Changing an antibody Fv against a Fusibacter nucleotidyltransferase domain-containing protein

The target is a nucleotidyltransferase domain-containing protein from an unclassified Fusibacter, possibly just one domain of it.

Target sequence: MIQNLLQTITPDTILLFGSLVNGQVNDDSDIDLLVVWDENSHLSHSKRRQLLRKSIGLVNFPIDIITCTQDELTKAYSDENSFTHAIIDESEVLYGRLNLTN

Starting Fv, numbered sequentially along each chain: VH: EVKLEESGGGLVQPGGSMKLSCATSGFSSDKDIIDWVRQSPEKGLEWVAEILGRLLNYATYYAESVKGRFTISRDDSKRRVYLQMNTLRAEDTGIYYCTGDLLDGDDIQYWGQGTLVTVSA VL: DVVMTQTPLSLPVSLGNQASISCRSSQSLVDSDGDLMLHWYLQKPGQSPKLLIYKATNRYSGVPDRFSGSGSGTDFTLKISRVEAEDLGVYFCSQDFYSPQTFGSGTKLEIK

Computed backbone of the complex, before any changes:
Amino acid sequence: MIQNLLQTITPDTILLFGSLVNGQVNDDSDIDLLVVWDENSHLSHSKRRQLLRKSIGLVNFPIDIITCTQDELTKAYSDENSFTHAIIDESEVLYGRLNLTN
Amino acid sequence: EVKLEESGGGLVQPGGSMKLSCATSGFSSDKDIIDWVRQSPEKGLEWVAEILGRLLNYATYYAESVKGRFTISRDDSKRRVYLQMNTLRAEDTGIYYCTGDLLDGDDIQYWGQGTLVTVSA
Amino acid sequence: DVVMTQTPLSLPVSLGNQASISCRSSQSLVDSDGDLMLHWYLQKPGQSPKLLIYKATNRYSGVPDRFSGSGSGTDFTLKISRVEAEDLGVYFCSQDFYSPQTFGSGTKLEIK
């Protein structure tokens, strides 16, 4: 899955997240990816999502792909009480580096 | 069923304020994107504002013509998106639509039926 | 922002005749896979815009085959082969390739 995406595009960071609170992900959990991708920031969010879906191809179970720029990620994370902050703190970096500072 | 329904439009004097509401059905509050688009005789269809989902902490974007005067927000517990319009001008007159894109959908943009805002002395 | 230039602004037509509407974008709307991110909408009086053609050439569900779209890069055309009374209204082109989404000024299709 990740290798198919990386053959087509070069994102800055790929984060994996799923279960938020108890820290345990079982095999029935949805897979959620956050793809930090500055290169195409001039494209609409909808178009960037479409390109990412094409890059991953067909998968056998539900996967949600969310994309943002580095600036969007940094701003969302800066609110320490946000849902976003909690999810990112519990996420796993699958590719690249996680940059959480301005 | 995916559905968008706008409300809250009406007549307002220049310099006044108004808050529009968009009821969203079938959209995910975590991930789906909601926009406001307006239509006027003079400028036609014009994008106004965009709000991202909870996962990106409801990040917002605005057209230059409304930046600093309008605020888009969402309340996920009520499944509503709002457009707070302040310091209204005659050129803000138009029909306001909310539109939405589903993260896992068919790449089709969904539109509400619109609500009329008239800014007149 | 991507400027969408639509011509003509008014198109009087006799029923049964062909109508042709042009849309030009200030930037190429072709993505890396060859998709044309240009869409056509029809707005009838008192209604919101309704999707007619997506990705330049694809008819949306329920749209009659007398509607066809074509184009390349920056130049796009909507054709109606035999205009019927239900086709009257304002046609808009729209692009959603670049942020923000932008729209043509509209073409009013009306009876000659």

All structures and outcomes here are computed predictions, and none has been measured in an experiment.

In the first step, the starting Fv is the template, the best design so far. With heavy-chain I33->L/light-chain D33->S in place, the binder is predicted to match it. In CDR-H1, leucine rests against target H45 and R49 just as isoleucine does. In CDR-L1, serine trades a salt bridge with target K54 for a hydrogen bond, so both positions keep their partners. The template stays.

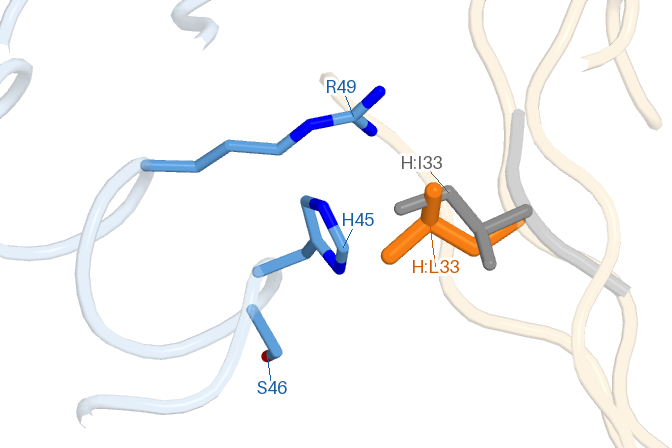
Heavy-chain I33->L beside target H45, S46 and R49, with the old side chain gray, the new one orange and the target's residues blue. In every panel, a dashed line is a polar contact in that particular model; some don't hold up in repeat predictions, and the text doesn't count them.

The modelled effect of heavy-chain I33->G/D104->S on binding is neutral. Glycine gives up the contacts with target H45 and R49, while serine removes a CDR-H3 negative charge lying close to target D64. Heavy-chain L103 gains contact with target I66, and heavy-chain Y61 loses target H45. Gains and losses may cancel, or each may matter little. Neither change is kept.

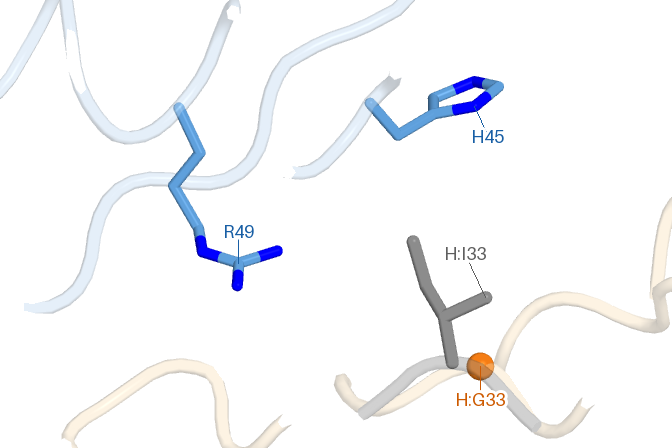
Heavy-chain I33->G with target H45 and R49.

Heavy-chain D101->N, summed up in a word, is predicted to be neutral. This CDR-H3 aspartate only grazes target S46 and R49, and asparagine grazes S46 alone. The charge seems to contribute little here, and the template stands.

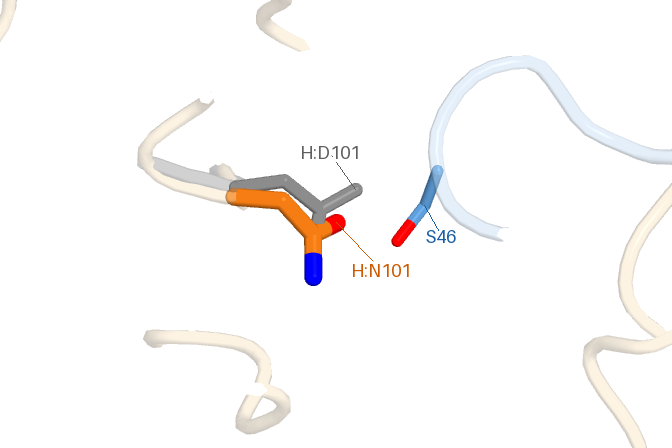
Heavy-chain D101->N near target S46.

What heavy-chain D101->I/D104->S does is leave predicted binding as it was. Isoleucine brushes target S46 and R49 as lightly as aspartate does, and serine finds no lasting partner. Heavy-chain Y61 again loses target H45. Removing both CDR-H3 charges brings no net gain, so neither change is adopted.

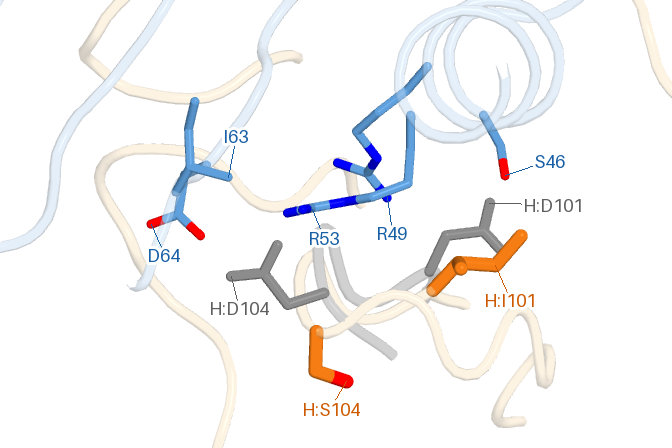
Heavy-chain D101->I/D104->S with target S46, R49, R53 and D64.

Under heavy-chain L103->D, the modelled interaction is undisturbed. Aspartate keeps leucine's contact with target R49 and adds a salt bridge to target R53, while heavy-chain D101 settles against target S46. The cost of stripping water from a charge may offset the new bridge. The template keeps leucine.

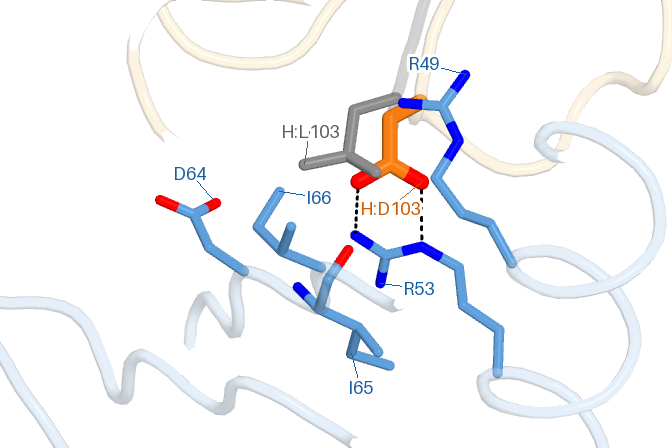
Heavy-chain L103->D among target R49, R53, D64 and I66.

Introduced into the binder, heavy-chain D104->E gives a predicted affinity that is conserved. Glutamate is longer but still puts a negative charge near target D64. Heavy-chain L103 picks up target I65 without evident benefit, and the template is unchanged.

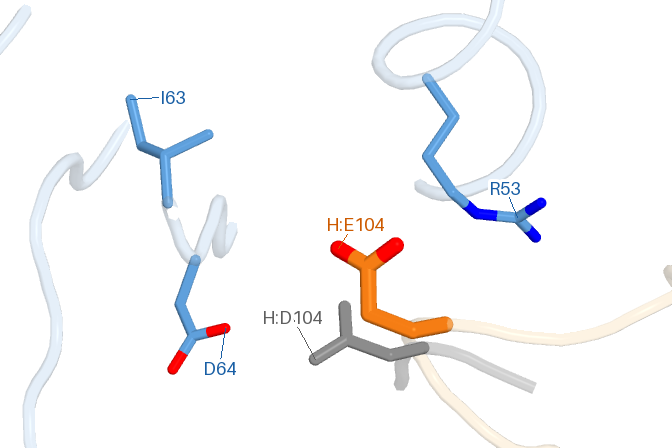
Heavy-chain D104->E near target R53, I63 and D64.

With light-chain M37->T in place, the binder is predicted to outbind the template. Methionine, in CDR-L1, simply lies against target K47. Threonine keeps that contact and adds a hydrogen bond, so its hydroxyl plausibly suits the lysine better. Heavy-chain L103 also gains target I66. This design becomes the template.

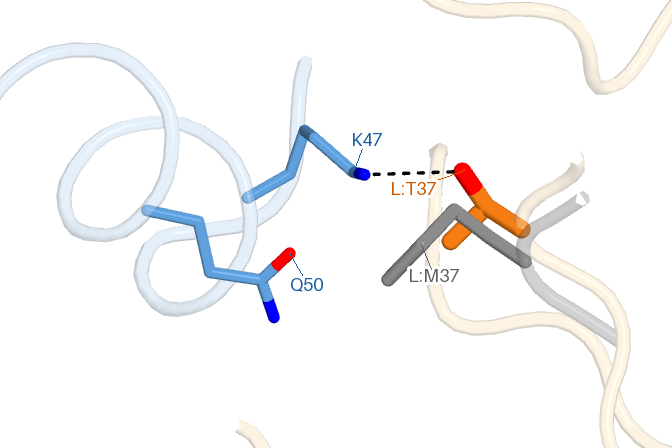
Light-chain M37->T beside target K47 and Q50.

The computed effect of heavy-chain L52->F/D104->S on binding is positive. In CDR-H2, leucine's contact with target H45 gives way to phenylalanine's glancing one with target E72, and serine removes the like charge near target D64. Target F83 gains heavy-chain D30 but loses heavy-chain L55, and heavy-chain E50 loses a hydrogen bond to target H45. Less repulsion may help, but D104->S brought no gain in two earlier pairings, so neither change can claim the credit alone. Both enter the template.

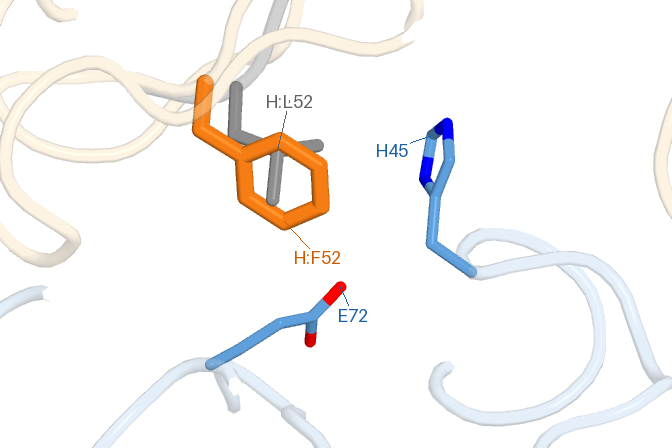
Heavy-chain L52->F with target H45 and E72.

For heavy-chain L56->F/D107->Y, the predicted verdict is worse, and by a wide margin. In the template, L56 of CDR-H2 sits against target C68, while D107 of CDR-H3 forms salt bridges with target R49 and R53 and touches Q50. The variant cannot be placed reliably on the target, so there are no new contacts to read. Crowding, lost charge pairing or both could be responsible. Both changes are discarded.

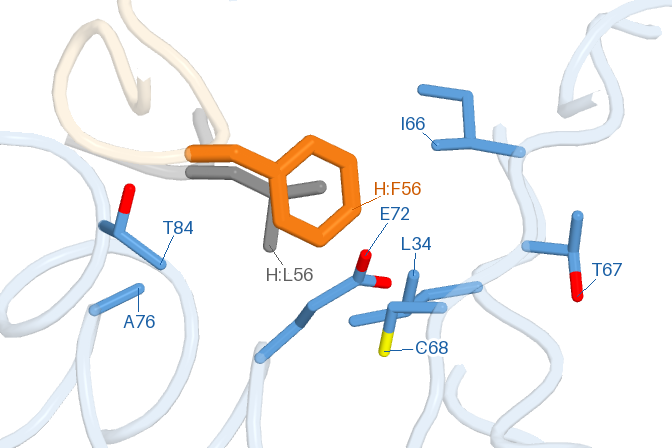
Heavy-chain L56->F with target L34, I66, C68 and T84.

What light-chain F97->I does is reduce predicted binding. Isoleucine in CDR-L3 still meets target L43 and K47 and keeps the backbone hydrogen bond with target S44. However, nearby light-chain S99 loses its backbone bond to target H42. The aromatic ring may hold the loop in register with this stretch of the target, and the template retains it.

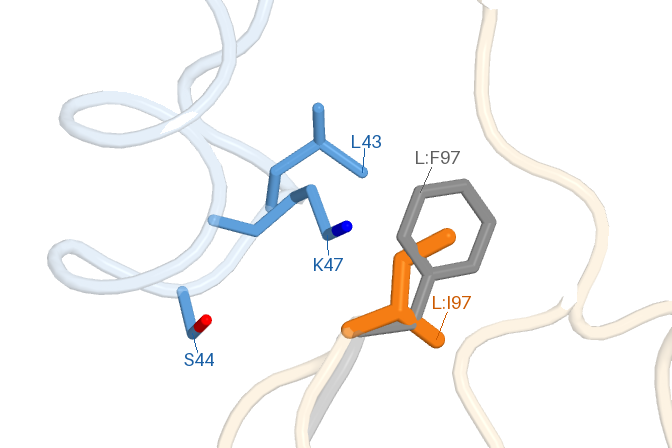
Light-chain F97->I against target L43, S44 and K47.

Due to heavy-chain L56->Y, the modelled interaction is severely undermined. Leucine's contact with target C68 is replaced by no trustworthy binding arrangement at all. This change comes alone, so the loss belongs to position 56. Together with the phenylalanine variant, it suggests a space too tight for an aromatic ring. Leucine stays.

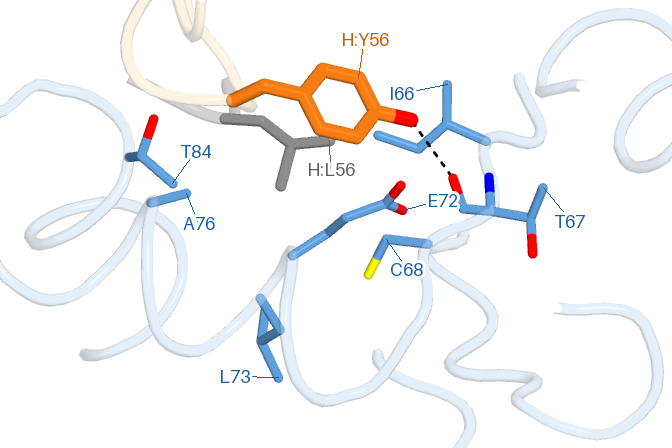
Heavy-chain L56->Y among target I66, C68, L73 and T84.

Introduced together, heavy-chain K31->Q/D101->T give a predicted affinity that is compromised. Glutamine in CDR-H1 keeps the contact with target I66 but loses lysine's salt bridges to target D32 and D64. Threonine only skims target S46. Heavy-chain L55 replaces heavy-chain D30 against target F83, and heavy-chain L103 gains a backbone hydrogen bond to target R49. Since position 101 tolerated earlier changes, the lost positive charge is the likelier cause, though it is not tested alone. Neither change is kept.

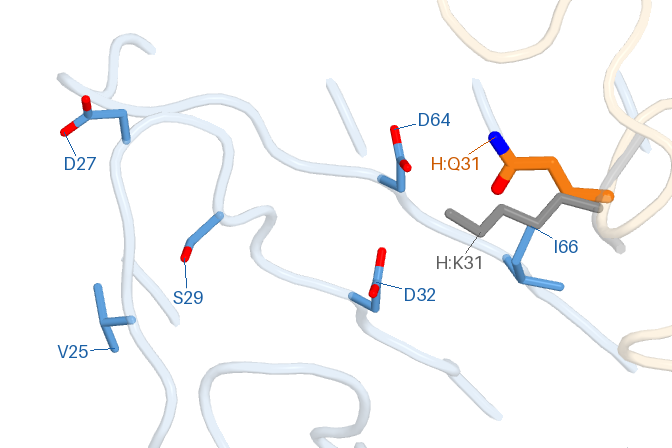
Heavy-chain K31->Q near target D32, D64 and I66.

With heavy-chain L103->V in place, the binder is expected to outbind the template. Both residues touch target R49, D64 and I66 and make a backbone hydrogen bond to target R53, so the contacts do not explain the gain. The shorter, branched side chain may fit more easily or steady the loop. Valine joins the template.

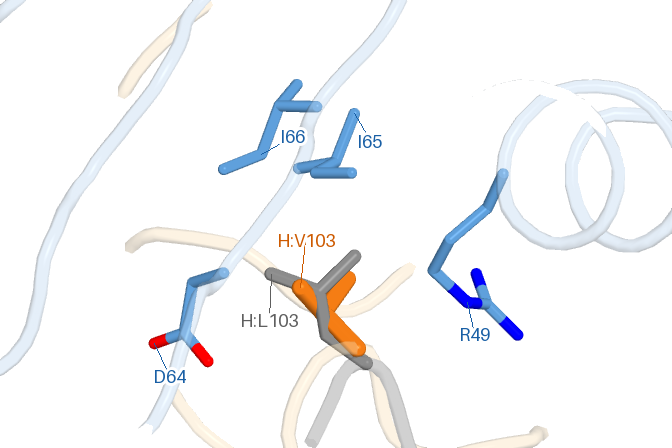
Heavy-chain L103->V with target R49, D64, I65 and I66.

The predicted effect of heavy-chain S104->K on binding is neutral. Serine hardly reaches target D64, whereas lysine lies against it and forms salt bridges with target D30 and D64. The charges are complementary, but immobilizing and desolvating a flexible lysine may use up the benefit. The template keeps serine.

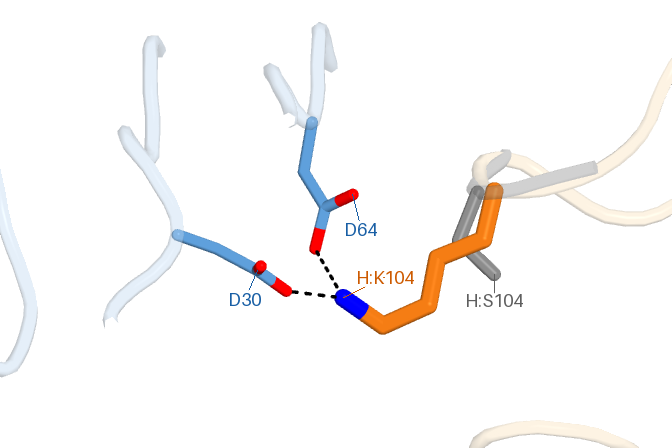
Heavy-chain S104->K beside target D30 and D64.

In a word, heavy-chain I33->L/N57->Y is modelled as neutral. Leucine preserves the contact with target H45. In CDR-H2, tyrosine keeps asparagine's contacts with target A76 and S82 and its hydrogen bond to target D79, and adds packing against D79 and T84. However, both heavy-chain positions 55 and 57 lose backbone hydrogen bonds to target T84. Heavy-chain L56 gains target L34, while heavy-chain D30 loses target F83. Extra packing seems to balance the lost bonds, and the template stays.

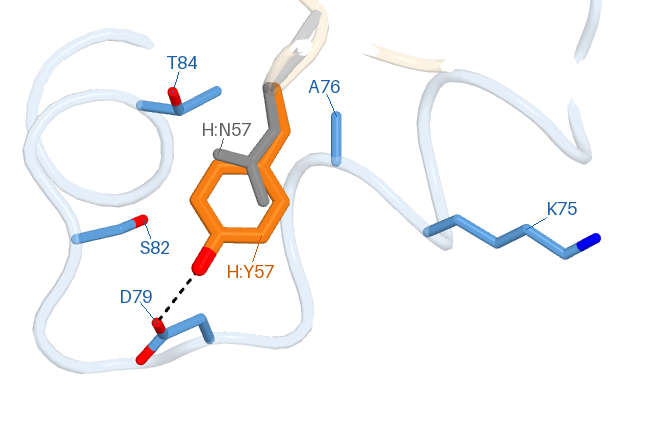
Heavy-chain N57->Y with target A76, D79, S82 and T84.

The best design overall carries heavy-chain L52->F/L103->V/D104->S and light-chain M37->T. It is predicted to bind far better than the starting Fv, and its interface is modelled with confidence.

Final sequence: VH: EVKLEESGGGLVQPGGSMKLSCATSGFSSDKDIIDWVRQSPEKGLEWVAEIFGRLLNYATYYAESVKGRFTISRDDSKRRVYLQMNTLRAEDTGIYYCTGDLVSGDDIQYWGQGTLVTVSA VL: DVVMTQTPLSLPVSLGNQASISCRSSQSLVDSDGDLTLHWYLQKPGQSPKLLIYKATNRYSGVPDRFSGSGSGTDFTLKISRVEAEDLGVYFCSQDFYSPQTFGSGTKLEIK

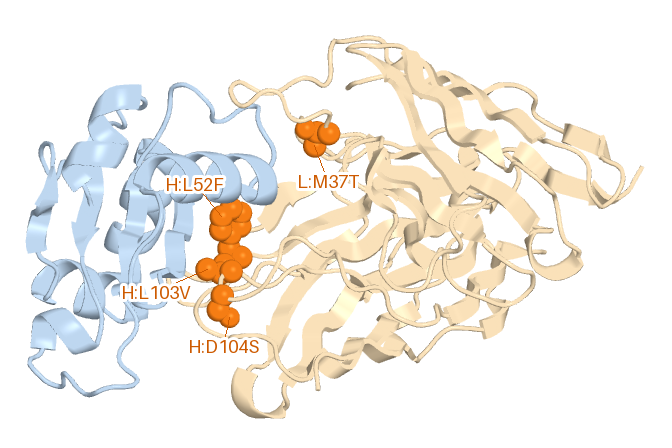
The final complex, with the target pale blue, the binder pale orange and the side chains that differ from the start as orange spheres.

The predictions favor a binder that answers both of this target's charged patches. On the acidic side, heavy-chain K31 pairs with target D32 and D64, and a positive charge there appears worth keeping. Heavy-chain position 104 is permissive: serine serves, and lysine adds no clear benefit. On the basic side, light-chain D31 and D35 pair with target K47 and K54, and a small hydrogen-bonding threonine at light-chain position 37 is preferred to methionine. Heavy-chain D101 pairs with target R49 in the final model, although earlier templates tolerate its replacement.

For packing, the models favor compact valine at heavy-chain position 103, against target R49, D64 and I66, and leucine at heavy-chain position 56, against target C68. Heavy-chain L55 covers target F17, I66 and I87, and heavy-chain F52 ends up against target H45, where heavy-chain position 33 is forgiving. Backbone hydrogen bonds anchor CDR-H2 to target T84 and CDR-L3 to target H42 and S44, the latter apparently helped by the ring of light-chain F97. The predictions argue against aromatic bulk at heavy-chain position 56, against swapping light-chain F97 for isoleucine, and against assuming that an added salt bridge means tighter binding.